Nanobody substitutions against the trigger factor PPIase domain

The target was the FKBP-type PPIase domain of trigger factor from Ehrlichia chaffeensis.

Target sequence: SDKLVIDYQNKIKGKILRGGSAKDFVLVLGKGVALREFEDQLIGMKVGESKTFPLTFPNDYGMVHLAGKTTDMSVTVKSVYVMKGM

Starting nanobody, numbered sequentially along the chain: QVQLVETGGGLVQPGGSLKLSCAASGSSFENLFMGWYRQAPGKQRELVATMSGFGYKKSEDSVKGRFTISRDNAKNTVYLQMNSLKPEDTAVYYCNAEDLEEDFEEYWGQGTQVTVSS

The two are predicted to dock like this:
């Protein structure tokens, strides 16, 4: 599984959603860390690249302040680690 | 080092509810992959539910619809809401964390007893 270090930020109508961002977040692809739809958007991104896309969180999402919302998700890839032997 | 402290266990009637809490310290909470496990007397420890720092969650089939894992990053705490409790849910419940920054280093709490009995 590939391991990424990312910054991400959720906005609604241009305003940063408190508790909806992180810096240097560790994402392990395929481990169930993030929504499949989120992981799919990161495919092919290079270190230093940023992308913004809409993301809709399920109504029963584990973070209450994101549950049921559609946000403008911005992500920056900081590092990519390929984990051999997996 | 990550330290995990579970609270909220106790004795409850069948059909009742409990909410377990697990407070984490010692690492960046958002990079902890959190889980709840349980171990009944004479049985192997079994996974109940997991939740990532991103908020993605899964529950095992045996508790799906009855137990809900949730997370409050501001309080560095993960929860297990247990509804419609049955005698077979009686077990010691353990909080587990995998530190994804540290090559999946695992940490366990000391556990909290849940007893479902009349």
């Amino acid at each position: 599984s590939d391991k990424l270090v990312i910054d991400y930020q959720n906005k609604i109508k241009g305003k940063i959603l408190r508790g909806g961002s992180a810096k240097d977040f560790v994402l392990v692809l395929g481990k169930g860390v993030a929504l499949r739809e989120f992981e799919d958007q990161l495919i092919g991104m290079k270190v230093g690249e940023s992308k913004t896309f809409p993301l809709t969180f399920p109504n029963d999402y584990g973070m209450v302040h994101l549950a049921g919302k559609t946000t403008d998700m911005s992500v920056t890839v900081k590092s990519v680690y390929v984990m051999k032997g997996m | 080092q990550v330290q995990l402290v579970e609270t909220g266990g106790g004795l409850v009637q069948p059909g009742g509810s409990l909410k377990l809490s697990c407070a984490a310290s010692g690492s960046s909470f958002e990079n902890l992959f959190m889980g709840w496990y349980r171990q009944a007397p004479g049985k192997q420890r079994e996974l109940v539910a997991t939740m990532s720092g991103f908020g993605y969650k899964k529950s095992e089939d045996s508790v799906k619809g009855r137990f809900t894992i949730s997370r409050d990053n501001a309080k560095n705490t993960v929860y297990l809401q247990m509804n419609s409790l049955k005698p077979e849910d009686t077990a010691v419940y353990y909080c587990n964390a995998e530190d994804l920054e540290e090559d999946f280093e695992e940490y366990w709490g000391q556990g909290t007893q849940v007893t479902v009995s009349s």

All structures and binding outcomes here were predicted by computation, and none was measured in an experiment.

Mutant 1. F54M+E102D was far superior to the starting design by the score. In CDR2, Phe54 had sat among target Tyr8, Phe25, Val33, Ala34, Phe38 and Met73. Met54 gave up Val33 and Met73 but kept the others, along with a backbone hydrogen bond to target Tyr61. Position 102, in CDR3, made no lasting contact before or after. Binder Phe33, Tyr56 and Leu100 gained packing on target Val33, Tyr61 and Val28, respectively. Flexible methionine may have let the loops settle closer, though neither substitution was tested alone. This mutant became the reference.

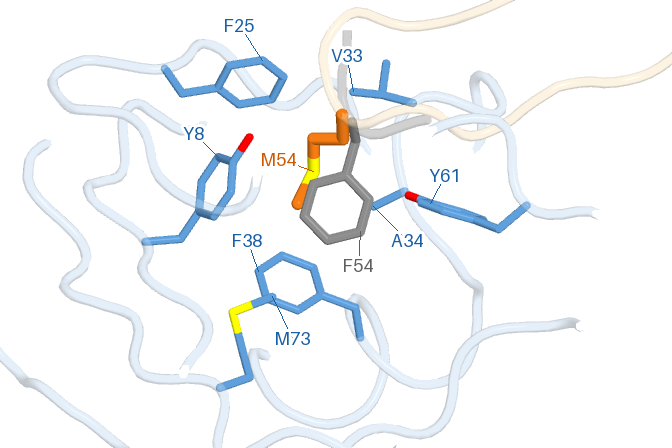
F54M beside target Tyr8, Phe25 and Phe38, with the old side chain gray, the new one orange and target residues blue. The close-ups each come from a single predicted structure, whose polar contacts are dashed; only those that persist from model to model count as bonds in the text.

Mutant 2. With M54L+F104M, computed binding went down sharply, and the reference stayed. Leu54 kept the methionine's contacts and added target Val33. In CDR3, Met104 still touched target Val28 but exchanged Met83 for Lys31. These contacts did not explain so large a drop; branched leucine possibly fitted the aromatic pocket less comfortably.

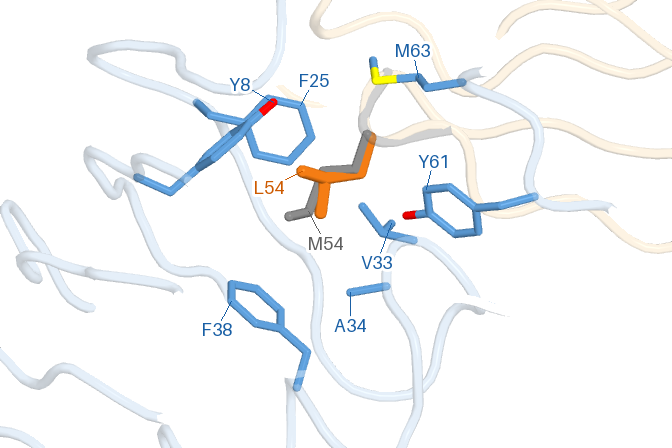
M54L among target Tyr8, Phe25, Val33 and Phe38.

Mutant 3. E30I+G55N raised computed binding. In CDR1, Glu30 had only grazed target Phe25, whereas Ile30 packed against it, as did neighboring binder Asn31. A hydrophobic side chain plausibly suited that ring better than a carboxylate. Asn55 preserved the glycine's backbone hydrogen bond to target Gly62 and added packing on Gly62 and Met63. Both substitutions entered the reference.

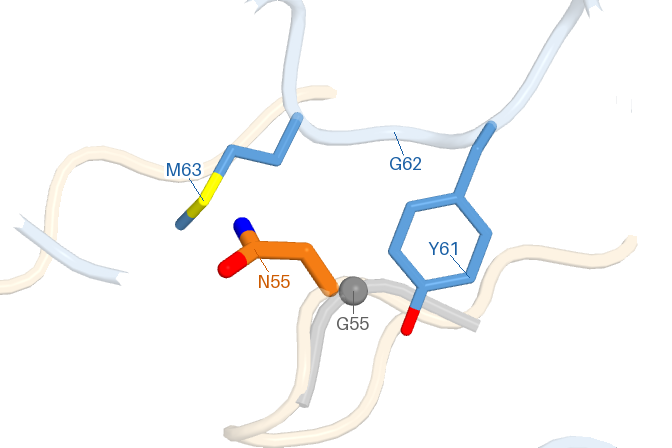
G55N next to target Tyr61, Gly62 and Met63.

Mutant 4. K57R+E98L was inferior by the score and was not kept. Arg57, in CDR2, still lay against target Gly62 and added a hydrogen bond to the Asp60 backbone. In CDR3, Glu98 had formed a salt bridge with target Lys31, while Leu98 found no stable partner. Binder Phe33 and Leu100 also left that lysine, although Leu100 gained target Val33. The lost charge pair probably outweighed the new bond.

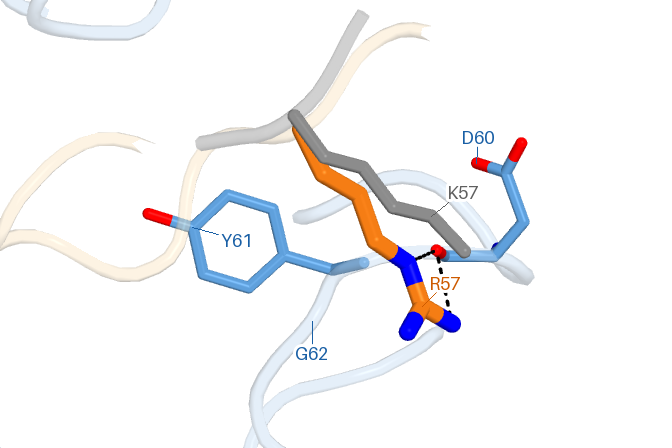
K57R near target Asp60, Tyr61 and Gly62.

Mutant 5. Computed binding fell steeply for S52M+G53R+N55S, and the reference was unchanged. No reliable pose was obtained, so the new contacts were unknown. Binder Ser52 had hydrogen-bonded to the backbone of target Val33, Gly53 had skimmed Tyr8 and Phe25, and Asn55 had rested on Gly62 and Met63. Two long side chains in place of small ones may have crowded CDR2 off the surface.

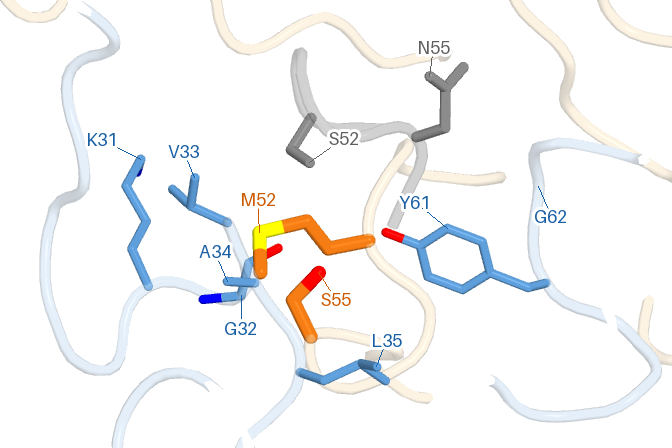
S52M and N55S laid onto the earlier design's pose, near target Val33, Ala34 and Gly62.

Mutant 6. N55G+F104L+E105K was superior by the score and became the reference. Restored Gly55 lost the asparagine's packing but kept the backbone bond to target Gly62, suggesting that the side chain was dispensable. Phe104 had no persistent contact in the preceding reference, whereas Leu104 packed on target Lys31 and Met83. Position 105, also in CDR3, stayed without a steady partner. Binder Tyr56 gained a backbone hydrogen bond to target Tyr61, and Leu100 reached target Val33. The added CDR3 packing may have helped, but its share was not isolated.

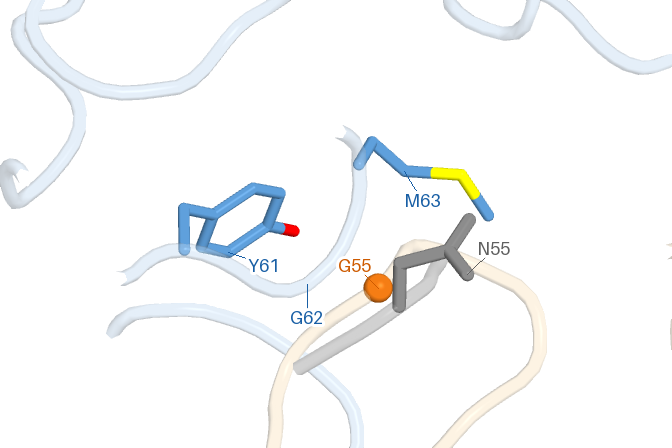
N55G beside target Tyr61, Gly62 and Met63.

Mutant 7. G53Y+G55E+Y56L proved far inferior by the score and was dropped. Tyr53 packed on target Phe25, and Glu55 traded the Gly62 backbone bond for a bond and packing with Met63. Leu56 covered the same target residues as the tyrosine, Gly32 to Leu35 and Tyr61, but lacked its backbone bond to Tyr61. Binder Asn31 lost its bond to target Asp24, and Met51 left Gly62. Added bulk may have shifted the loops out of hydrogen-bonding position.

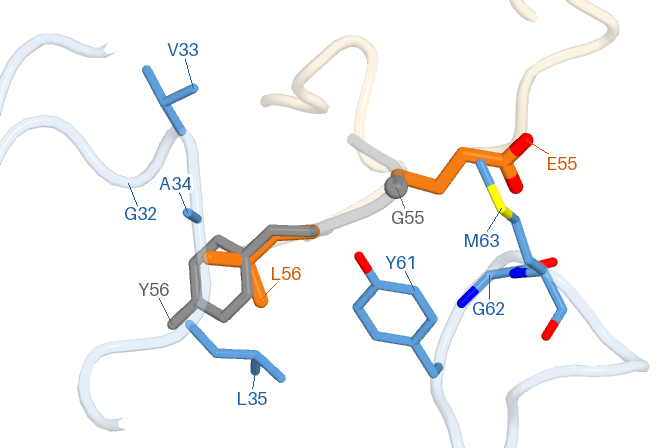
Y56L and G55E with target Val33, Leu35, Tyr61 and Met63.

Mutant 8. S52R+G55P+K57R sent computed binding far down, leaving the reference in place. The model could not position this mutant with confidence. Arginine was much larger than the serine that had bonded to target Val33, and proline, lacking an amide hydrogen and restricting the backbone, could have disturbed the pairing of Gly55 with target Gly62. Arg57 replaced a lysine that also lay on Gly62.

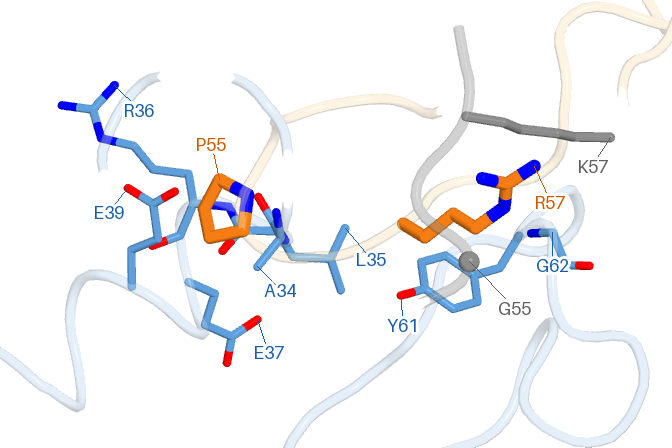
G55P and K57R laid onto the earlier design's pose, near target Leu35, Arg36, Tyr61 and Gly62.

Mutant 9. G53L+Y56H scored far below the reference and was set aside. His56 reproduced the tyrosine's contacts, including the backbone bond. Leu53 packed on target Phe25, but binder Ile30 lost that ring, and Asn31 lost its Asp24 bond and its Val26 packing. Small gains by binder Phe33, Met54 and Lys57 did not compensate. As in mutant 7, a side chain at position 53 seemed to displace CDR1.

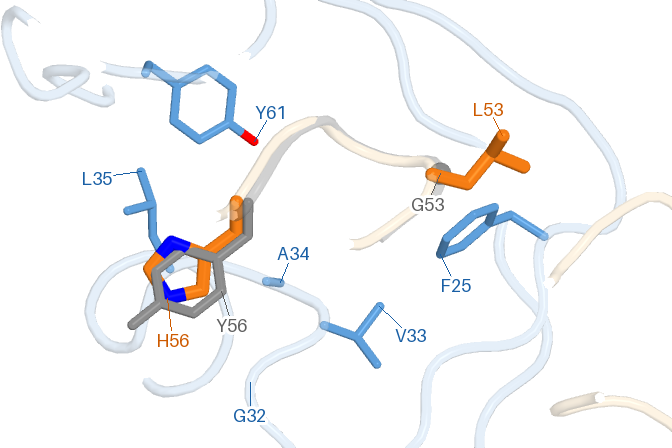
Y56H and G53L with target Phe25, Val33, Leu35 and Tyr61.

Mutant 10. For N31G+M54F+K57A, computed binding went down greatly, and the reference held. No dependable pose emerged. Glycine removed the Asn31 side chain that had bonded to the backbone of target Asp24 and Val26, and alanine shortened the lysine resting on Gly62. Phe54 had been compatible with a defined interface in the starting design, so it was probably not the sole cause.

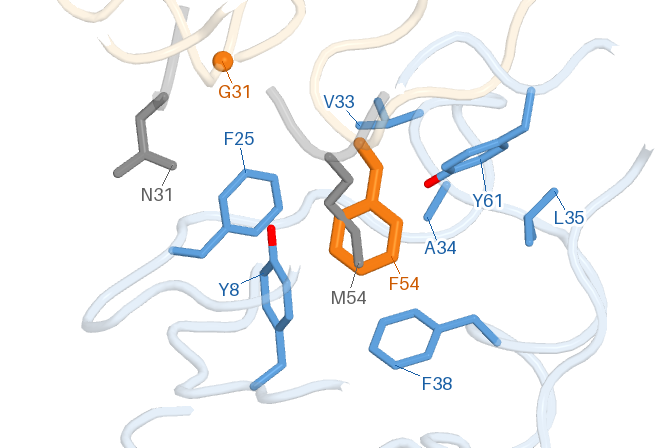
M54F and N31G, with target Tyr8, Phe25, Val33 and Phe38.

Mutant 11. Y56L+K57T+L100Q was much inferior by the score and was not carried forward. Leu56 again lacked the backbone bond to target Tyr61, and Thr57 swapped Gly62 packing for a bond to the Asp60 backbone. Gln100 touched target Val26 and Val28 but lost the leucine's packing on Lys31 and Val33 and its backbone bond to Lys3. Binder Phe33 and Leu104 also left target Lys31, and Asn31 lost Asp24. A polar amide likely suited this valine-rich patch poorly.

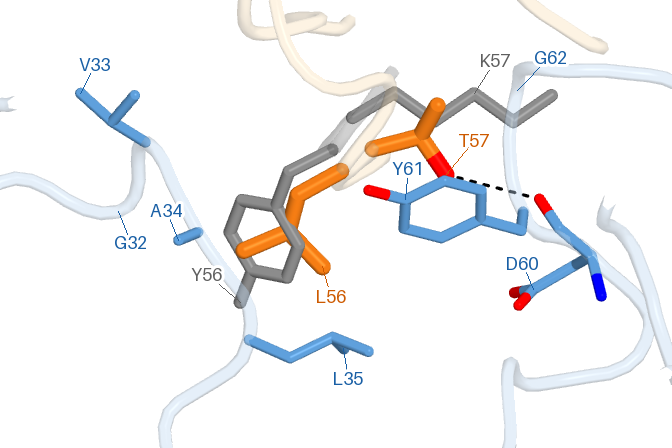
Y56L and K57T near target Val33, Leu35, Asp60 and Tyr61.

Mutant 12. N31L+S52A+L104I lowered computed binding by a wide margin, so the reference remained. The pose was too uncertain to interpret. Leu31 and Ala52 lacked the polar groups that had bonded to the backbone of target Asp24, Val26 and Val33. Because both were similar in size to the residues they replaced, lost hydrogen bonding was a plausible cause. The effect of Ile104, replacing the leucine on target Lys31 and Met83, could not be separated.

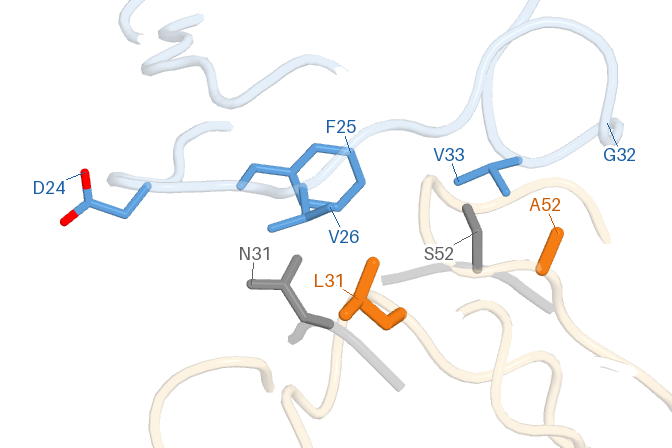
N31L and S52A beside target Asp24, Phe25, Val26 and Val33.

Mutant 13. By the score, S52P+Y56R+E98M was far inferior and was discarded. Pro52 touched target Gly32 and Val33 without the serine's hydrogen bond. Arg56 abandoned the tyrosine's largely nonpolar site for target Pro58, and Met98 could not form the salt bridge to Lys31. CDR2 appeared to slip: binder Met54 and Gly55 made new backbone bonds to target Val33, and Met54 to Leu35, while the Gly55 bond to Gly62 vanished. Binder Leu100 also lost its bond to target Lys3.

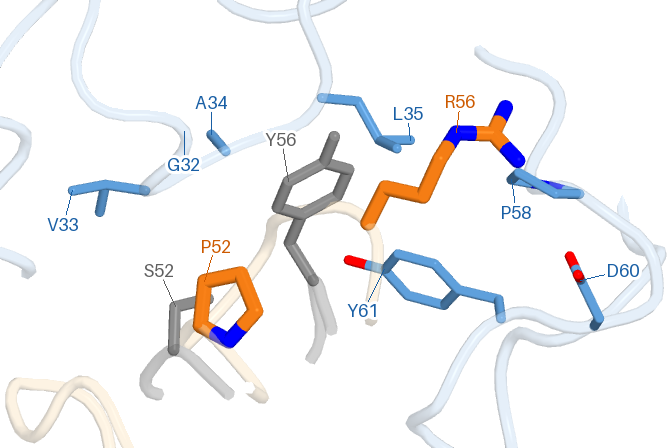
Y56R and S52P with target Gly32, Val33, Pro58 and Tyr61.

Mutant 14. N31L+S52T+G53H brought a large fall in computed binding and did not replace the reference. Its placement on the target was unresolved. Thr52 retained a hydroxyl but added a methyl group near target Val33. Leu31 again removed the amide facing target Asp24 and Val26, and His53 may have crowded Tyr8 and Phe25, so the tolerance for threonine remained unknown.

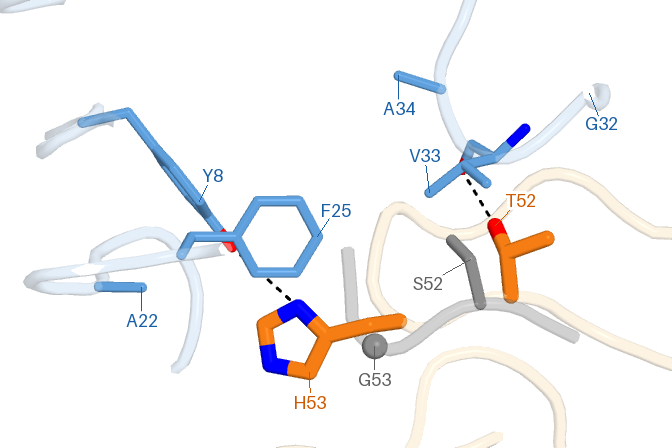
G53H and S52T near target Tyr8, Phe25 and Val33.

Mutant 15. N31Y+G53V+M54L was also far inferior by the score and was rejected. No trustworthy complex was predicted. Tyr31 and Val53 both added bulk where binder Asn31 and Gly53 had approached target Phe25, which may have prevented close docking. Leu54 had already appeared in the low-scoring mutant 2, likewise with another change.

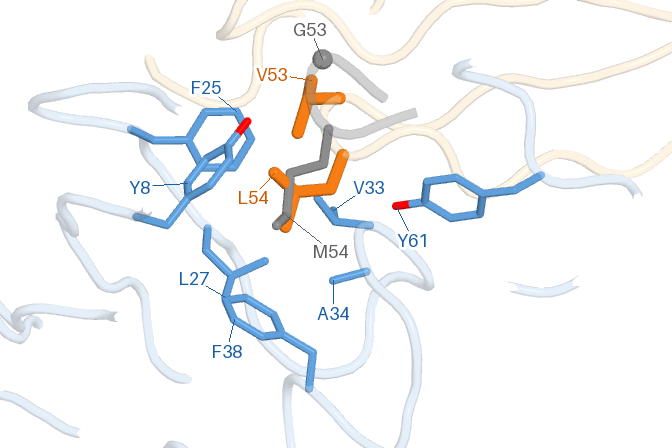
M54L and G53V among target Tyr8, Phe25, Val33 and Phe38.

Mutant 16. Computed binding dropped heavily with N31F+M54I+G55D, and the reference stood. Again there was no credible pose to inspect. Phe31 could not reproduce the asparagine's bonds to target Asp24 and Val26, Ile54 brought a branched side chain to the aromatic pocket, and Asp55 put a charge where glycine had paired with target Gly62. Any of these could have contributed.

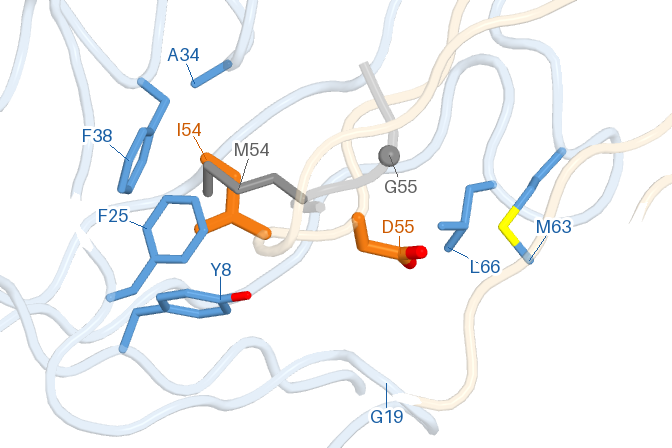
M54I and G55D with target Tyr8, Phe25, Phe38 and Met63.

The best design overall was mutant 6, which carried E30I+F54M+E102D+F104L+E105K relative to the start. It was far superior to the starting nanobody by the score, and its interface was predicted with confidence.

Final sequence: QVQLVETGGGLVQPGGSLKLSCAASGSSFINLFMGWYRQAPGKQRELVATMSGMGYKKSEDSVKGRFTISRDNAKNTVYLQMNSLKPEDTAVYYCNAEDLEDDLKEYWGQGTQVTVSS

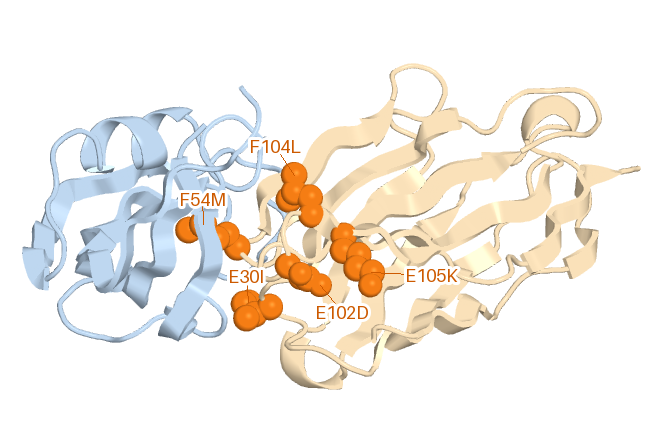
The whole final complex, with the target pale blue, the binder pale orange and side chains differing from the start as orange spheres.

The predictions favored hydrophobic packing framed by hydrogen bonds to the target's backbone, although every substitution was judged in combination with others. In CDR2, they favored flexible Met54 against target Tyr8, Phe25, Ala34 and Phe38, and aromatic Tyr56 across target Gly32 to Leu35 and Tyr61. Around these sat small polar Ser52 bonded to target Val33, side-chain-free Gly53, and Gly55 paired with target Gly62, where asparagine was also tolerated. Binder Met51 and Lys57 rested on that same glycine. In CDR1, the preference was for hydrophobic Ile30 on target Phe25 and the Asn31 amide facing target Asp24 and Val26. In CDR3, it was for acidic Glu98 opposite target Lys31, with nonpolar Leu100 and Leu104, together with CDR1 Phe33, packed around that lysine.

The predictions argued against any side chain tried at binder position 53, replacement of Asn31, Ser52 or Tyr56, branched residues at 54, loss of the charge at 98 and a polar residue at 100. New contacts generally did not raise computed binding when they came at the expense of the existing hydrogen bonds or the salt bridge.